An arginine juts from a helix beside an exposed strand edge on the target, the tRNA(fMet)-specific endonuclease VapC from Planctomycetia. A 92-residue minibinder lays its first strand along that edge, with a helix nearby. All structures and outcomes here are computed, and none has been measured.

Target: MKFLLDTDICSANLKGHHAVCSRCAQYRGRLYASTVTVGELFTWALRSKAPPNRLADILAFLSEVTVLDLDWAVAWKFAEIRALLFDMGSPPPDMDLVNAATALVHGLTMVTHNTQV

Starting binder: DEESDLEKILKGVDEIRKKLGIPPLGSGGILIIVNWISDDLFSITIILRDDNGKLFTIYVEYDESSDDENKIEKTLEKIEKRLKEFVERLKQ

Predicted complex (target, then binder):
Amino acid sequence: MKFLLDTDICSANLKGHHAVCSRCAQYRGRLYASTVTVGELFTWALRSKAPPNRLADILAFLSEVTVLDLDWAVAWKFAEIRALLFDMGSPPPDMDLVNAATALVHGLTMVTHNTQV
Amino acid sequence: DEESDLEKILKGVDEIRKKLGIPPLGSGGILIIVNWISDDLFSITIILRDDNGKLFTIYVEYDESSDDENKIEKTLEKIEKRLKEFVERLKQ
């Protein structure tokens, strides 16, 4: 089992949410993130309100995760999904599509953290 | 060396999809999303696309703290039933 983490999981882990932290520890070595998610985490560290240690914490976290690029294979899969969803009239945000395409290309299970139904 | 309930369920899904002839993840046929809701609760959403591009979605919740010793089997039975429905839909 290999898991692709979204930004919500990564930020919840960095904030110390117990359910997320315990599972990230359980699946250590099988965690992946897209460069889009990395960009979102760096955005979070570069906000004017961010504490000075947030970037260092993100870098330490990323050292334990395999980061996957938006390469030609992912870009092609992204285009396939996006064209289909445009034809259906219901495109989700492009960053979600990049993550879905990354999961599909690399055979990963996507993971999120949502406490609402 | 200790396999989690989630890992057992996902392996079971992979075995069922093989039996039913459903392409593996990464072939454009199946997307699996796990929501880590709380310490003992997760959900699994399985999304499949038919030959027309229409989406078919399976949703199950799983309580790791449940005393039911057959909880993994029951979860896989729910998923298998829905995957068989998807396969029958492809024949139409």

Each candidate changes the parent, the best binder so far. Residues are the binder's unless marked as the target's.

## Candidate 1

Problem: Strand residue W36 packs against target I9, R23, Y27 and V111, and its backbone hydrogen-bonds to target T112 and H113. What does W36->D do?

Solution: It is predicted to weaken binding greatly, leaving no reliable pose. A small, charged aspartate probably cannot replace the ring's broad nonpolar surface.

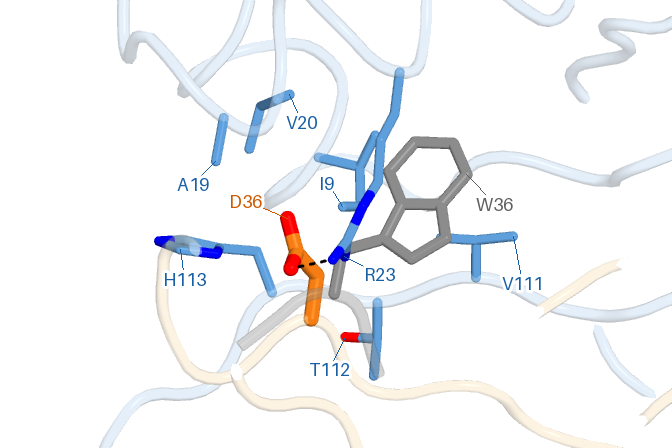
W36->D near target I9, R23 and V111, with the old side chain gray, the new one orange and target residues blue. These views use one predicted model apiece and draw its polar contacts as dashes; the text counts only contacts that most of the models share.

## Candidate 2

Problem: L10, in the first helix, rests on target M1. How does L10->R fare?

Solution: The modelled interaction gets much weaker, and the binder's placement becomes uncertain. A charge likely suits this greasy contact poorly.

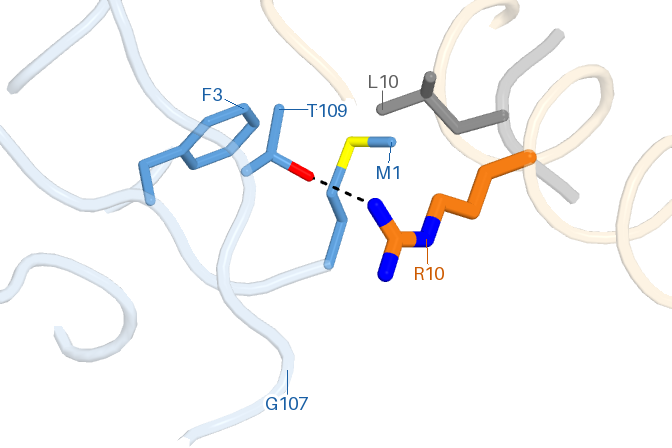
L10->R beside target M1 and F3.

## Candidate 3

Problem: Strand residue I30 grazes target L104, while loop residue D67 has no lasting target contact. What follows from I30->L/D67->E?

Solution: Predicted binding is essentially unchanged, and the parent stays. Contacts are as before, consistent with conservative changes at the margins.

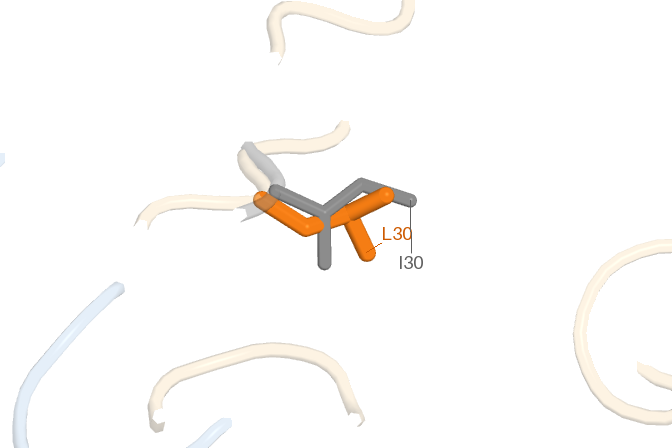
I30->L, with no target residue close enough to draw.

## Candidate 4

Problem: Besides the contacts of L10 and W36, strand residue N35 lies against target T112 and N114, hydrogen-bonding to the latter's backbone, and S38's backbone bonds to target R23. What about L10->N/N35->M/W36->M/S38->T?

Solution: The set is computed to be strongly unfavorable, with no dependable pose. Four contacting residues change together, so none can be singled out.

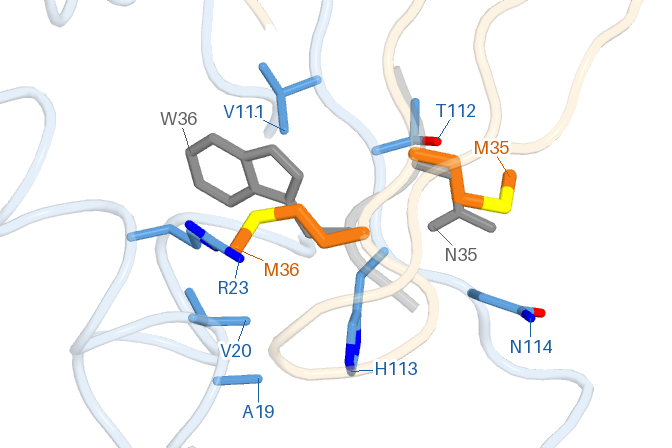
W36->M and N35->M near target R23, V111, T112 and N114.

## Candidate 5

Problem: V34 packs on target T109 and pairs its backbone with target M110 and T112. L10 meets target M1, while L41 and E64 skim target R23. How does L10->V/V34->T/L41->N/E64->A compare?

Solution: Predicted binding weakens sharply, and no clear pose emerges. Shrinking or adding polarity to nonpolar side chains may loosen packing, though the changes are not separated.

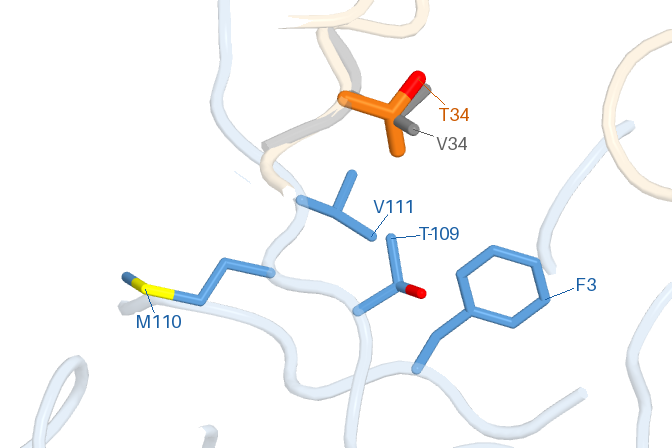
V34->T near target F3, T109, M110 and V111.

## Candidate 6

Problem: Helix residue L6 contacts target F3 and Y27, loop residue L25 target G107, strand residue I33 target M110, and N35 target T112 and N114. What comes of L6->W/L25->W/I33->W/N35->Q?

Solution: The modelled interaction gets far weaker, without a trustworthy pose. Three tryptophans may crowd the interface, or the longer glutamine may miss the asparagine's hydrogen bond.

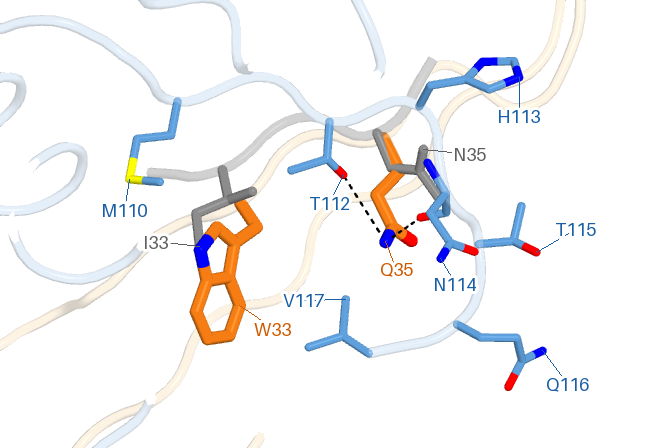
N35->Q and I33->W near target M110, T112 and N114.

## Candidate 7

Problem: Loop residue S4 hydrogen-bonds to target Y27, and W36 lies among target I9, R23, Y27 and V111. What does S4->D/W36->F do?

Solution: The pair is predicted to strengthen binding and becomes the parent. D4 forms a salt bridge with target R23, and packs against and hydrogen-bonds to target Q26 and Y27. F36 keeps the backbone bonds and packing on target R23 and V111, but loses target I9 and Y27. L6, V34 and S38 also shed contacts. The new polar network plausibly helps, but neither change is isolated.

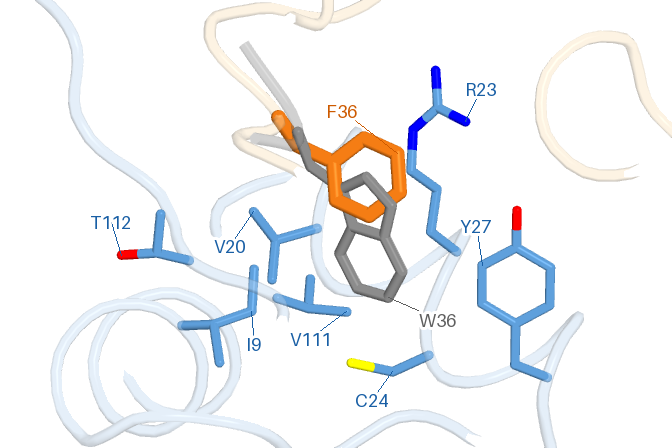
W36->F among target I9, R23, Y27 and V111.

## Candidate 8

Problem: L55, on the third strand, brushes target L85. Does L55->I matter?

Solution: The change is computed to be neutral and is not kept. I55 has no steady target contact, so the original touch probably contributed little.

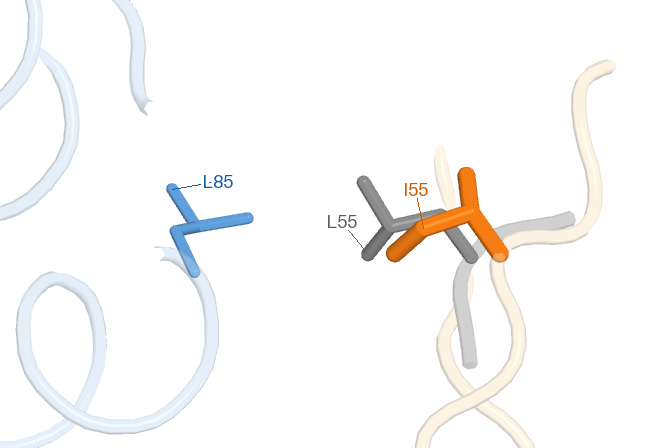
L55->I near target L85.

## Candidate 9

Problem: Neither helix residue D14 nor strand residue I44 steadily contacts the target. What happens with D14->E/I44->L?

Solution: The modelled interaction gets weaker. Both positions remain out of contact, while L6 gains packing on target Y27 and L10 on target F3 and T109. These contacts do not explain the loss.

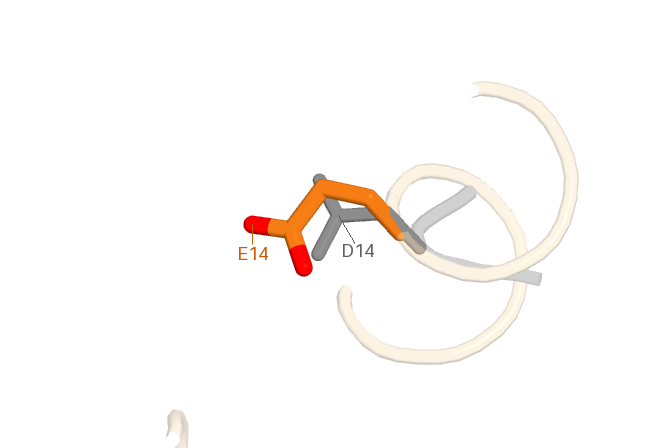
D14->E, with no target residue within drawing range.

## Candidate 10

Problem: D4 engages target R23, Q26 and Y27. How does D4->H fare?

Solution: It is computed to be strongly unfavorable. H4 keeps only its packing and hydrogen bond with target Q26. The bulkier ring, lacking a negative charge, seems unable to engage target Y27 and R23.

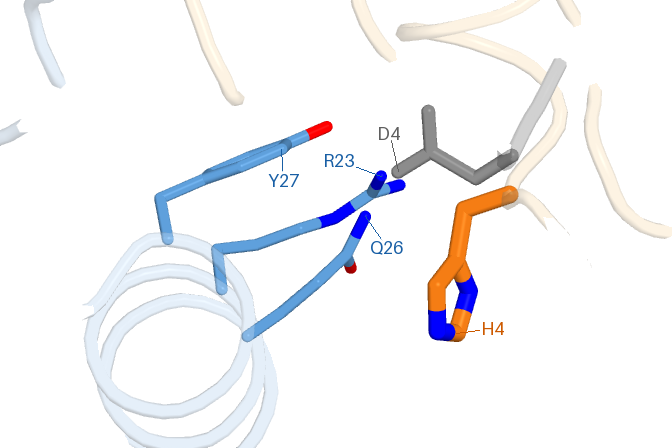
D4->H beside target R23, Q26 and Y27.

## Candidate 11

Problem: In this parent, L25 rests on target G107 and L108, and N35 still bonds to the backbone of target N114. What does L25->Q/N35->K bring?

Solution: Predicted binding weakens greatly, and the pose becomes unreliable. Losing either the nonpolar loop contact or the short amide could be responsible.

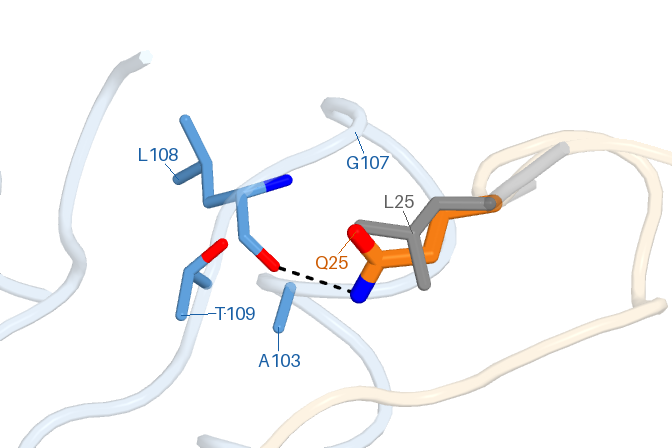
L25->Q near target G107 and L108.

## Candidate 12

Problem: Loop residue G26 and I30 graze target L104, loop residue D39 packs on target A19, and strand residue F42 skims target R23. What about G26->N/I30->V/D39->E/F42->I?

Solution: The combination is computed to be unfavorable. N26 packs on target G107 and L108 and hydrogen-bonds to target T109 and the L108 backbone, while the other three keep their contacts. Lost glycine flexibility or altered internal packing might outweigh these additions.

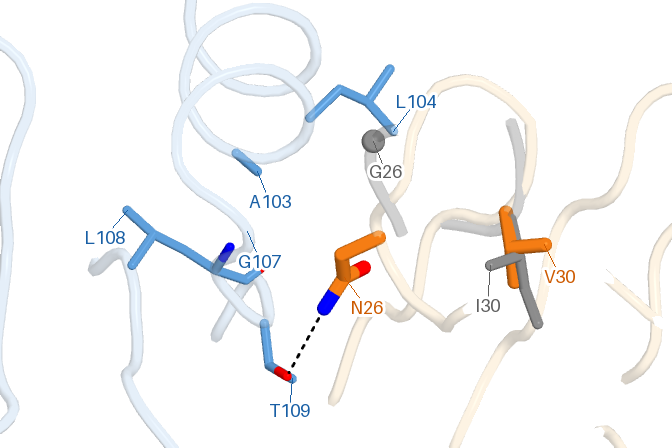
G26->N and I30->V near target L104, G107, L108 and T109, with the old binder laid onto the new pose.

## Candidate 13

Problem: L55 brushes target L85, whereas K54 beside it, N70 in a loop and F86 in the second helix make no lasting target contact. How does K54->D/L55->I/N70->D/F86->Y compare?

Solution: The modelled interaction gets stronger, making this the parent. I55 grazes target M88, the other three stay out of contact, and D4 loses its salt bridge to target R23. The contacts leave the gain unexplained. Since L55->I alone was neutral, the added negative charge or an effect on the fold may contribute.

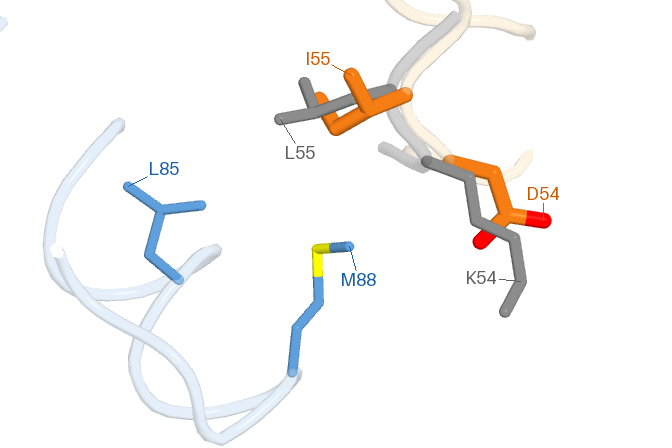
L55->I and K54->D near target L85 and M88.

## Candidate 14

Problem: N35 sits against target T112 and N114 and hydrogen-bonds to the latter's backbone. What does N35->F do?

Solution: This single change is predicted to weaken binding severely, with no credible pose. Phenylalanine cannot make that bond and may be too large. A need for a short amide would also fit the results with methionine, glutamine and lysine, though those came with other changes.

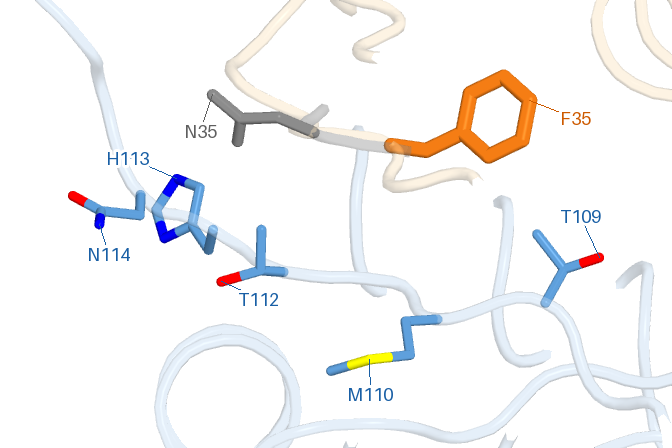
N35->F near target T112, H113 and N114.

## Candidate 15

Problem: L6 now only skims target F3 and Y27. L10 packs on target M1, F36 on target R23 and V111, and D39 on target A19. What follows from L6->Q/L10->I/F36->W/D39->M?

Solution: The set is computed to be highly unfavorable. Yet Q6 hydrogen-bonds to target Y27, I10 keeps target M1, W36 regains target I9 and Y27, and M39 adds target H18, S22 and R23. E7 gains packing on target M1, while D4 loses its packing on target Q26. The richer contacts do not account for the result, and no single change can be blamed.

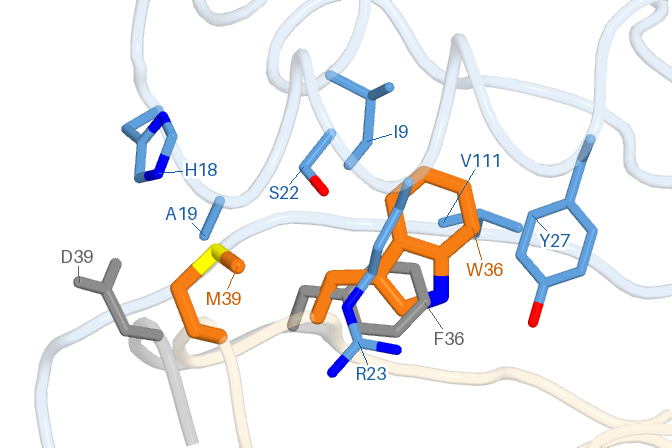
F36->W and D39->M near target I9, H18, A19, S22, R23 and Y27.

## Candidate 16

Problem: G29, in the loop before the first strand, lightly touches target L104. How does G29->R fare?

Solution: It is predicted to strengthen binding and is kept. R29 still only grazes target L104. Elsewhere, E2's backbone and E7 hydrogen-bond to target Q26, E7 packs on target M1, and R49 leaves target L84. The benefit may be indirect, perhaps through a less flexible loop.

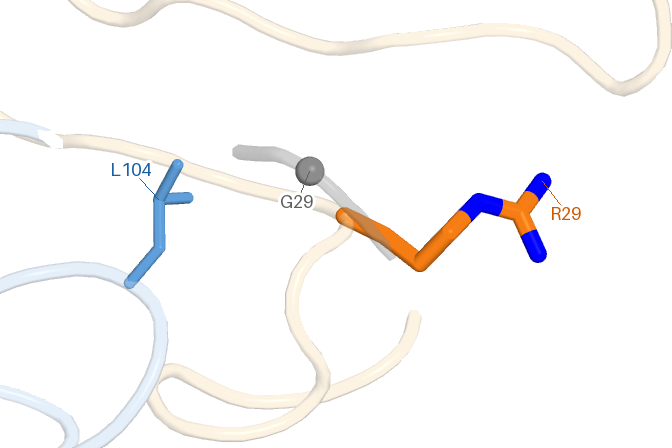
G29->R beside target L104.

## What this target wants

The best design is candidate 16, carrying S4->D/G29->R/W36->F/K54->D/L55->I/N70->D/F86->Y. Its modelled interaction is far stronger than the starting binder's, and its interface is confidently predicted.

Final binder: DEEDDLEKILKGVDEIRKKLGIPPLGSGRILIIVNFISDDLFSITIILRDDNGDIFTIYVEYDESSDDEDKIEKTLEKIEKRLKEYVERLKQ

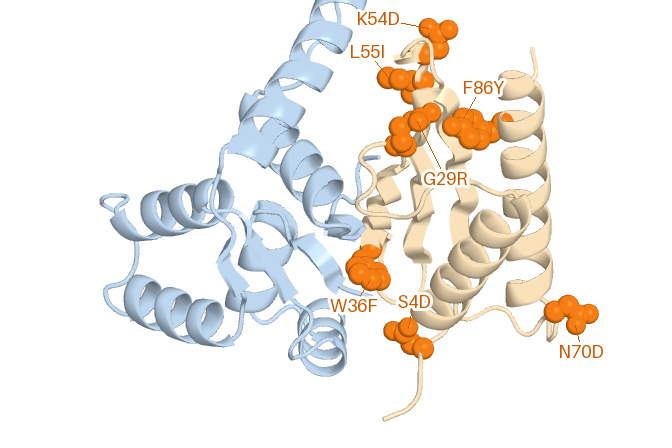
The final complex, with the target pale blue, the binder pale orange and side chains that differ from the start as orange spheres.

The predictions favor a strand whose backbone, at I32, V34 and F36, pairs with target M110 and T112. Along it, they favor nonpolar L31 and I33 against target M110, asparagine at 35 bonding to target N114, and an aromatic ring at 36 against target R23 and V111.

Around that strand, they favor leucine at 10 on target M1 and F3, and aspartate at 4 against target Q26 and Y27. The final model also places L25 on target G107 and I55 on target M88, with salt bridges from E7, R49 and E64 to target R30, E80 and R23, respectively. Arginine is preferred over glycine at 29 despite little direct contact.

The predictions argue against arginine at 10, aspartate at 36, histidine at 4 and phenylalanine at 35. They also discourage altering several contacting residues at once, even when doing so adds contacts.